The target is a ketosteroid isomerase family protein.

Target sequence: MSNSELGITFIYPNNCGNSPKTVKLKELYQSLIAGNLDLLIESVDDEVLWTLIGDSQIKGKQNLIDKVESYSLEQIDSLVIKSIITHGKLGSVSGKFTLKEDTRDVHFSTTFLFSSVSSKSKIIEIDTYIIRGSV

Starting minibinder sequence: SFEALLAYIESLRSEEDMARMQKMLLEMLSSMLENGADPRDIAEVLEAARVASRRIREHRRRARAAAQ

Modelled complex:
């Protein structure tokens, strides 16, 4: 039976806890996969530094948003979040995704540094590790 | 039905109504994920949320063009 009729897959871990930063990161990925950037825009500091490890570095909120828009997030056909871990000012999200018309998994891990332990803090640094699977 | 939901979203005229619909869909998605809802239902709600997002972007683009 063909999987073409299953629709978009989106899976979360059920046991990652409910700290304010964990909830924020869950909501962030939900909004992103739905194609809504409002929470991302609200959550990052004006001077955010986004490092795509082994690739490039993006400085500043507008540059980050422009880069995210360039990815056409609506092309994600499957997103599986495997873990969300938060402690102090740090958050980490790991998982995998696939793009429409591409069978390869893209594995990722993203570390977030928040400006404070407060639930109202902004994200000031993001480190993203991406590894594409072999076919 | 899911098709009726999509048709309704396509009928919305104002950005405010589109944004309200998208917010409701994202809240529903969050609840469904926490409660372990059927993956097919989650996929439908997510697709509807993506349609709302597209409508908002298109509406904003048209508004900018009309102002110039």
């Amino acid at each position: 039976m063909s999987n073409s009729e299953l629709g978009i897959t989106f899976i979360y871990p059920n046991n990652c806890g409910n700290s304010p930063k964990t909830v924020k990161l869950k909501e962030l990925y939900q909004s992103l996969i739905a194609g809504n950037l409002d929470l991302l825009i609200e959550s990052v500091d004006d001077e955010v530094l986004w490092t795509l490890i082994g690739d490039s570095q993006i400085k500043g909120k507008q540059n980050l948003i422009d880069k995210v828009e360039s990815y056409s997030l609506e092309q994600i056909d499957s997103l599986v979040i495997k873990s969300i871990i938060t402690h102090g000012k740090l958050g980490s999200v790991s998982g995998k995704f696939t793009l429409k018309e591409d069978t390869r998994d893209v594995h990722f891990s993203t570390t977030f540094l928040f400006s404070s332990v407060s639930s109202k803090s902004k994200i000031i640094e993001i480190d993203t590790y991406i590894i594409r699977g072999s076919v | 039905s899911f098709e009726a939901l999509l048709a309704y979203i396509e009928s919305l005229r104002s950005e405010e109504d589109m944004a309200r619909m998208q917010k409701m869909l994202l809240e529903m998605l969050s609840s469904m994920l926490e409660n372990g809802a059927d993956p097919r239902d989650i996929a439908e709600v997510l697709e509807a949320a993506r349609v709302a997002s597209r409508r908002i972007r298109e509406h904003r683009r048209r508004a900018r063009a009309a102002a110039q």

All structures and binding outcomes here are computed, and none has been measured.

## Design 1

What happens when binder helix 3 takes R to V at position 50 and R to L at position 57?

Prediction: Computed binding drops sharply, so the starting sequence remains the working design. R50 lies against target I8, A34 and E74 and hydrogen-bonds to the backbone of I33, E74 and I76. Binder R57 bonds to the target's G35 backbone and forms a salt bridge with E74. Hydrocarbon side chains cannot make these polar links, and the variant cannot be placed reliably, though either mutation could be responsible.

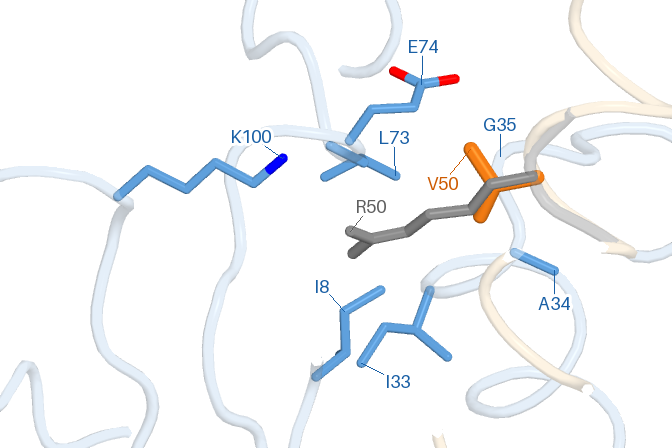
R to V at position 50, overlaid on the earlier pose, with the old side chain gray, the new one orange and target residues, including I8, I33 and E74, blue. Throughout, dashed lines are the polar contacts of just the one model drawn; the discussion ignores those that don't recur across predictions.

## Design 2

How does R to Q at binder position 50 fare alone?

Prediction: It ranks far worse, with no dependable binding arrangement. Glutamine can donate hydrogen bonds, but it is shorter and neutral, and probably cannot span the target backbone at I33, E74 and I76 as arginine does.

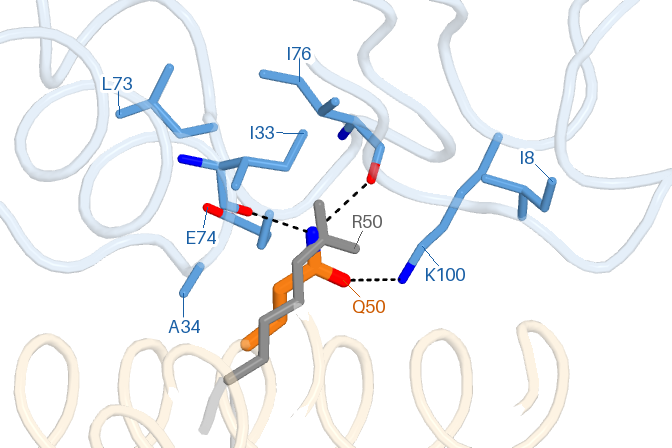
R to Q at position 50, near target I33, E74 and I76.

## Design 3

What follows from S to G at binder position 1?

Prediction: Predicted binding is essentially unchanged, and the mutation is not kept. Neither residue makes lasting contact with the target from this terminal loop.

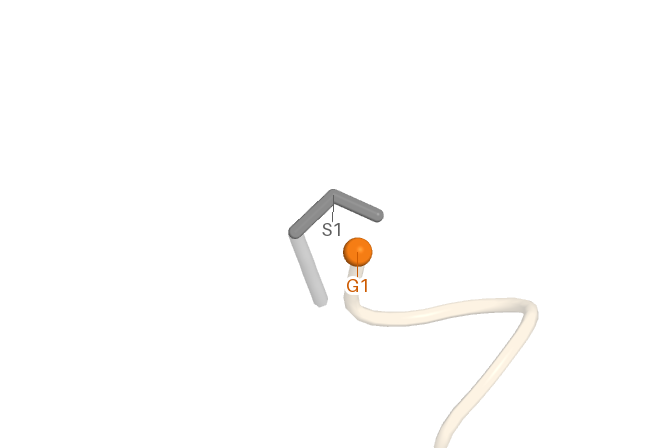
S to G at position 1, with no target residue close enough to draw.

## Design 4

What does R to H at binder position 50 do?

Prediction: Predicted binding is greatly reduced, and the binder's placement becomes uncertain. Histidine's compact, mostly neutral ring likely lacks the reach and array of donors that arginine offers the target backbone.

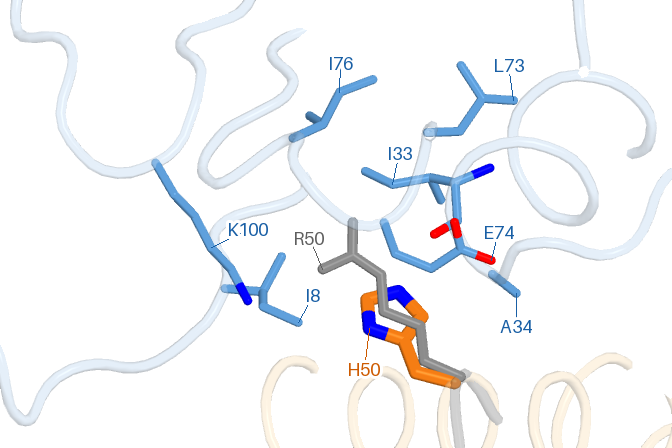
R to H at position 50, overlaid on the earlier pose beside target I33, E74 and I76.

## Design 5

How does the binder respond to E to F at position 47 with R to F at position 50?

Prediction: It is expected to be a much weaker binder. Both original helix 3 residues touch target I8, but the variant yields no trustworthy complex. Phenylalanine might suit that nonpolar neighbor, yet its ring cannot replace the hydrogen bonds of R50. The effect of position 47 is not isolated.

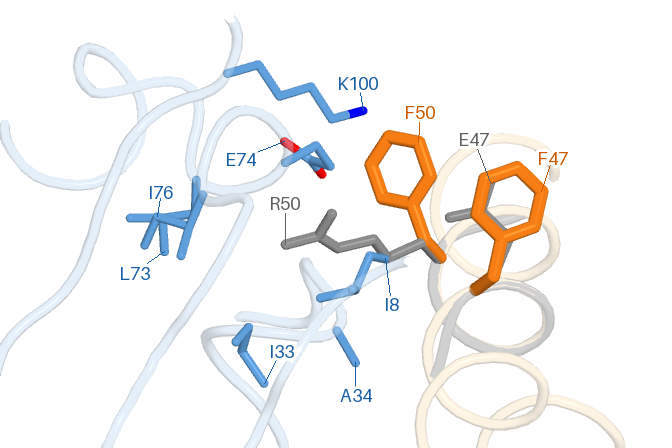
E to F at position 47 and R to F at position 50, overlaid on the earlier pose near target I8, A34 and E74.

## Design 6

What is the effect of Q to N at position 22, in binder helix 2?

Prediction: The design ranks about the same, and Q22 stays. The shorter amide gives up packing against target N36 but preserves the hydrogen bond to it, suggesting that the polar link matters more.

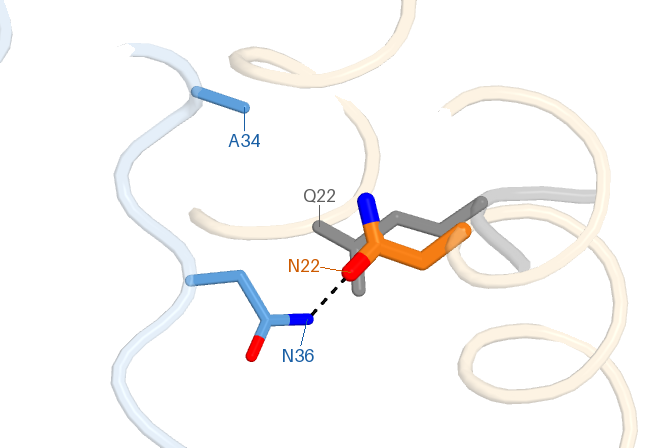
Q to N at position 22, beside target A34 and N36.

## Design 7

Where does R to E at binder position 50 rank?

Prediction: It ranks far worse, and its position on the target is unresolved. R50 sits near the like charge of target K100, which glutamate could in principle attract. However, a carboxylate cannot donate hydrogen bonds to backbone carbonyls and may repel target E74.

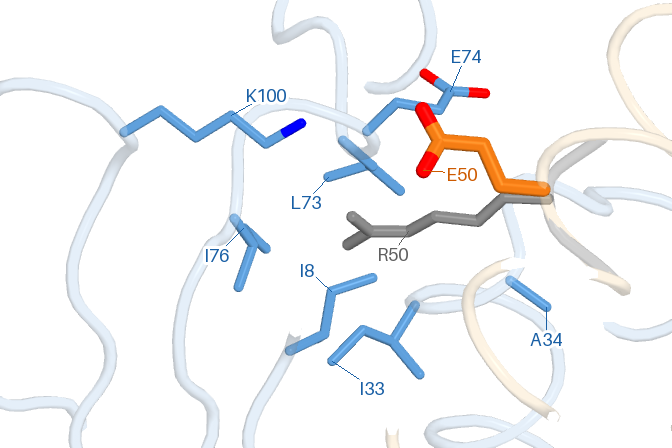
R to E at position 50, overlaid on the earlier pose near target E74, I76 and K100.

## Design 8

What comes of pairing L to G at position 29 with R to K at position 57 in the binder?

Prediction: Computed binding goes down steeply, leaving no reliable arrangement to inspect. Glycine removes the side chain resting on target Q30 and may loosen helix 2. Lysine retains the charge but may not link target G35 and E74 as arginine does. Either mutation could account for the loss.

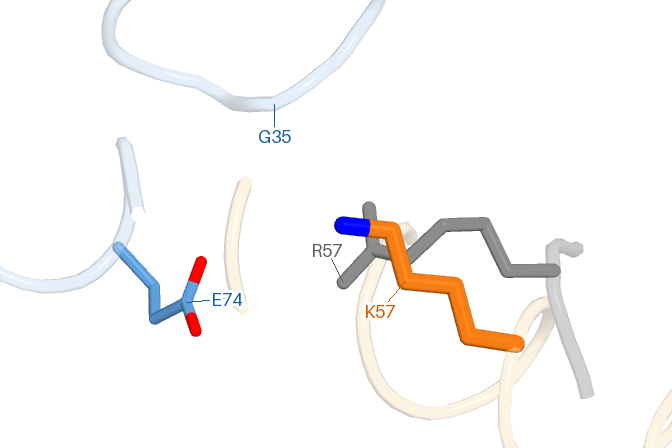
R to K at position 57, with target G35 and E74.

## Design 9

How do Q to W at position 22 and R to N at position 40 affect the binder?

Prediction: Predicted binding is strongly reduced. W22 spreads over target S31, A34 and N36 but loses the hydrogen bond to N36, while binder S53 stops packing against target G35. Position 40, in helix 3, only trades a glancing contact with target L6 for one with S2. Bulk in place of a polar link may be the cost, but the mutations are not separated.

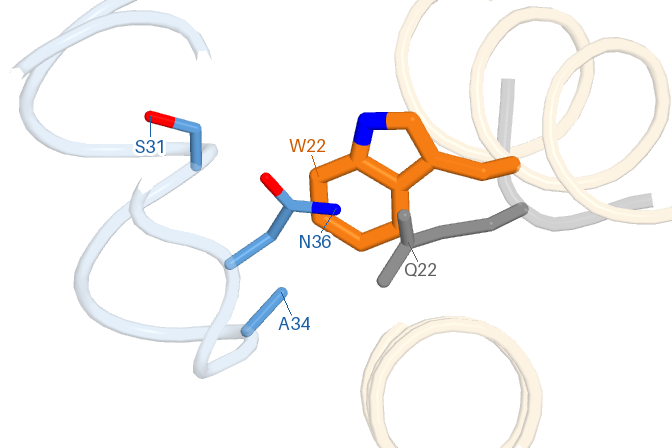
Q to W at position 22, near target S31, A34 and N36.

## Design 10

What if the binder takes L to V at position 33 and R to H at position 40?

Prediction: A weaker binder is expected. In helix 2, the shorter V33 still meets target F10 and Y12 but no longer reaches Q30. Binder H40 loses arginine's faint contact with target L6. Both losses may contribute.

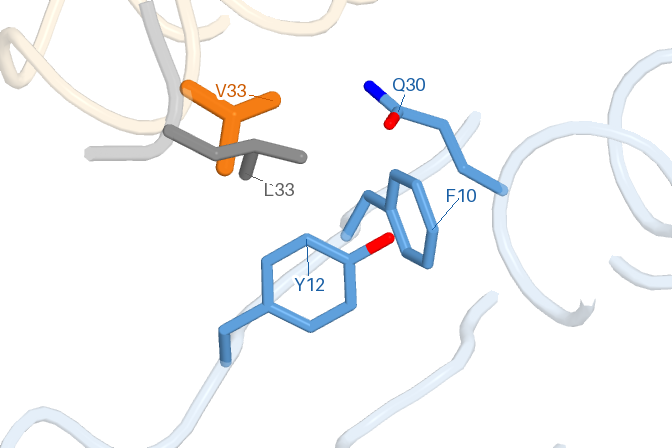
L to V at position 33, with target F10, Y12 and Q30.

## Design 11

What does I to F at position 42, in binder helix 3, bring?

Prediction: The design ranks far worse. I42 has no persistent target contact, whereas F42 reaches target F10, so the contacts do not explain the drop. The larger ring may disturb the binder's own packing.

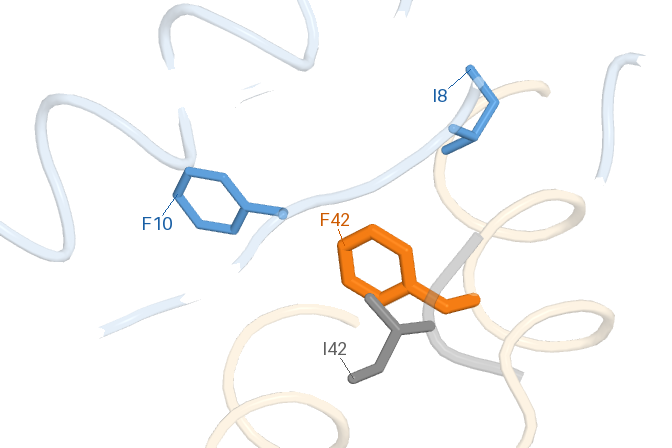
I to F at position 42, near target I8 and F10.

## Design 12

How does L to W at position 26, in binder helix 2, compare?

Prediction: Computed binding goes down. L26 only grazes target Q30, S31, A34 and N36, while tryptophan settles against S31. Binder R57 gains contact with target L37 and E69, but binder L46 loses target I33, suggesting that the bulky ring shifts the interface.

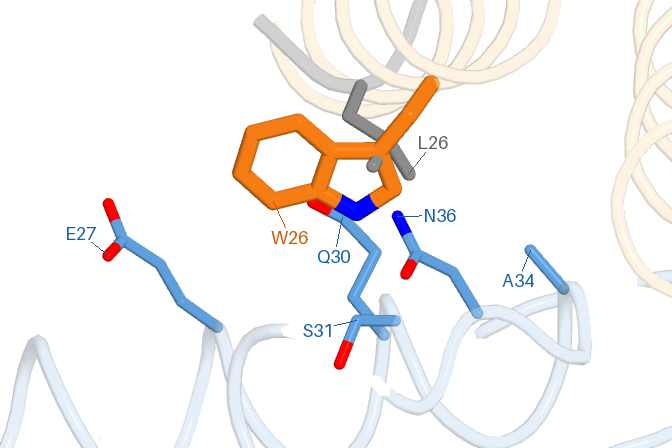
L to W at position 26, among target Q30, S31, A34 and N36.

## Design 13

What results from L to E at position 26 with E to Y at position 47 in the binder?

Prediction: Predicted binding is improved, and both mutations enter the working design. Where leucine only brushed the surface, E26 rests against target A34 and N36, hydrogen-bonds to N36 and makes a backbone hydrogen bond with Q30. Y47 keeps the contact with target I8 and adds L6. Binder F2 and E44 also gain target L6, while binder A43 loses target G7. A polar partner for asparagine and a ring against nonpolar side chains are both plausible gains, but neither can be credited alone.

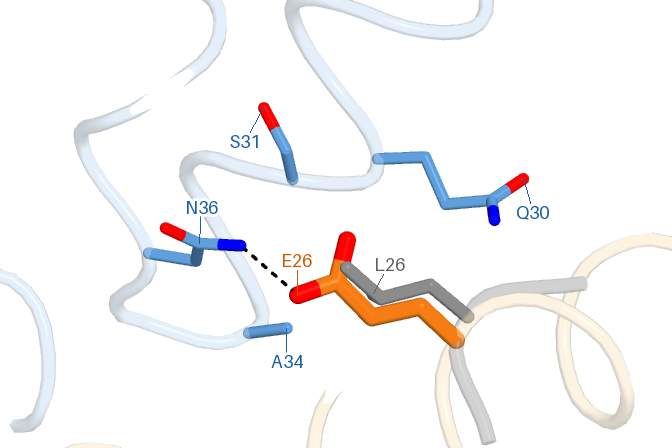
L to E at position 26, with target Q30, A34 and N36.

## Design 14

What happens with L to I at position 46, in binder helix 3?

Prediction: It ranks better and becomes the working design. I46 retains target I8 but loses I33 and A34, while binder A49 picks up target A34. Branching closer to the backbone may let the helix sit more snugly, though the contacts alone do not establish why.

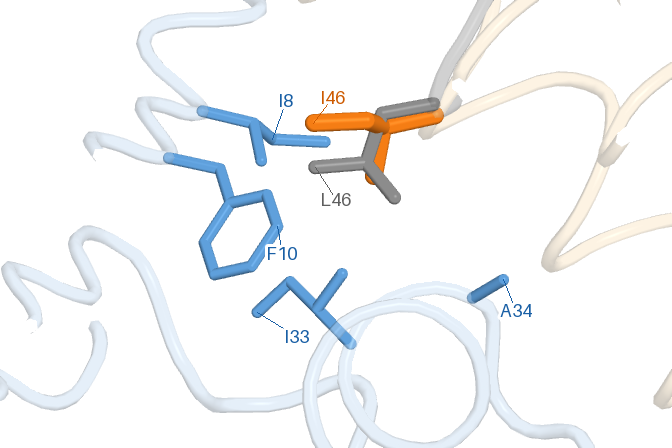
L to I at position 46, near target I8, I33 and A34.

## Design 15

How does the binder fare with F to L at position 2 and S to V at position 30?

Prediction: Predicted binding is reduced, so neither is kept. F2, in helix 1, lies against target M1 and L6, whereas leucine only skims N3 and L6. Position 30, in helix 2, hardly reaches target Q30 either way, and binder E44 gains a hydrogen bond to target N3. Lost aromatic packing is a plausible cause, but is not tested alone.

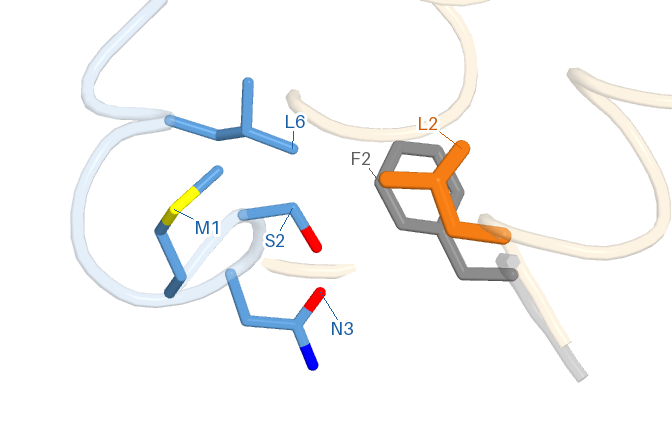
F to L at position 2, beside target M1, N3 and L6.

## Design 16

What is the effect of Q to R at binder position 22?

Prediction: Computed binding goes up, and R22 joins the working design. Arginine preserves both the packing and the hydrogen bond with target N36 and adds a salt bridge to D38. Its length and charge appear to bring in a new partner without sacrificing the old one.

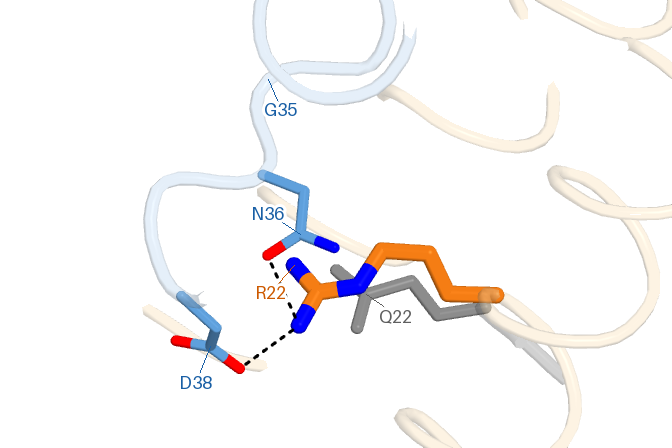
Q to R at position 22, with target N36 and D38.

## Design 17

What follows from S to Y at position 53 and R to K at position 60, both in binder helix 3?

Prediction: The variant ranks far worse, and the working design stands. Y53 touches target G35 and N36 but lacks serine's hydrogen bonds to the A34 and G35 backbone. K60 loses arginine's salt bridge to target D38, and binder A49 parts from target A34. Crowding by the ring and the lost polar links could each contribute.

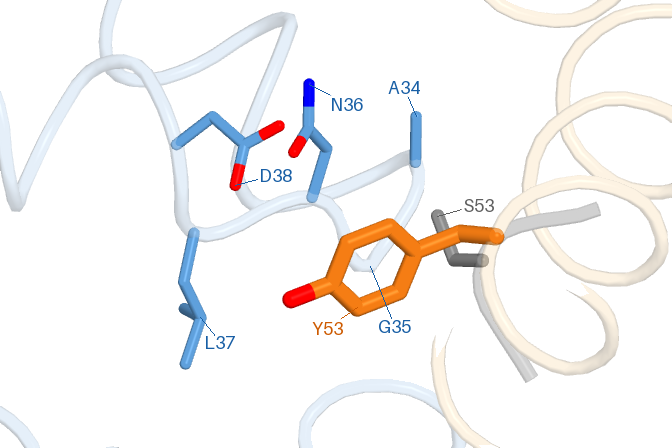
S to Y at position 53, near target A34, G35 and N36.

## What the target wants

Design 16 is the best overall and ranks far better than the start. It carries Q to R at position 22, L to E at position 26, L to I at position 46 and E to Y at position 47.

Final sequence: SFEALLAYIESLRSEEDMARMRKMLEEMLSSMLENGADPRDIAEVIYAARVASRRIREHRRRARAAAQ

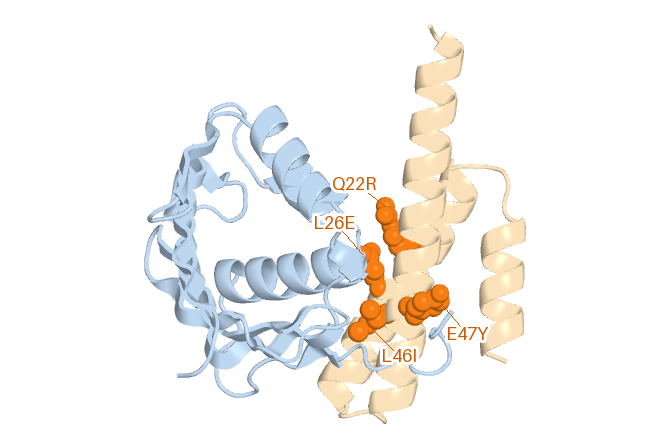
The final complex, with the target pale blue, the binder pale orange and side chains that differ from the start as orange spheres.

Above all, the predictions favor arginine at binder position 50, bonding to the target backbone at I33, E74 and I76. The other polar links come from a small S53 at the target's A34 and G35 backbone, R22 and E26 at target N36, R22 and R60 at target D38, and R57 at target E74.

They also favor well-fitted nonpolar contacts. Binder F2 and Y47 cover target L6, while binder A43, I46 and Y47 gather around target I8, with I46 again touching target I33 in the final model. Binder A49 meets target A34, and binder L33 spans target F10, Y12 and Q30.

The predictions argue against replacing R50 or introducing tryptophan at position 26 or phenylalanine at 42. Paired mutations suggest, less firmly, avoiding large rings at 22 and 53, smaller side chains at 2, 29 and 33, and the loss of arginine at 57 or 60.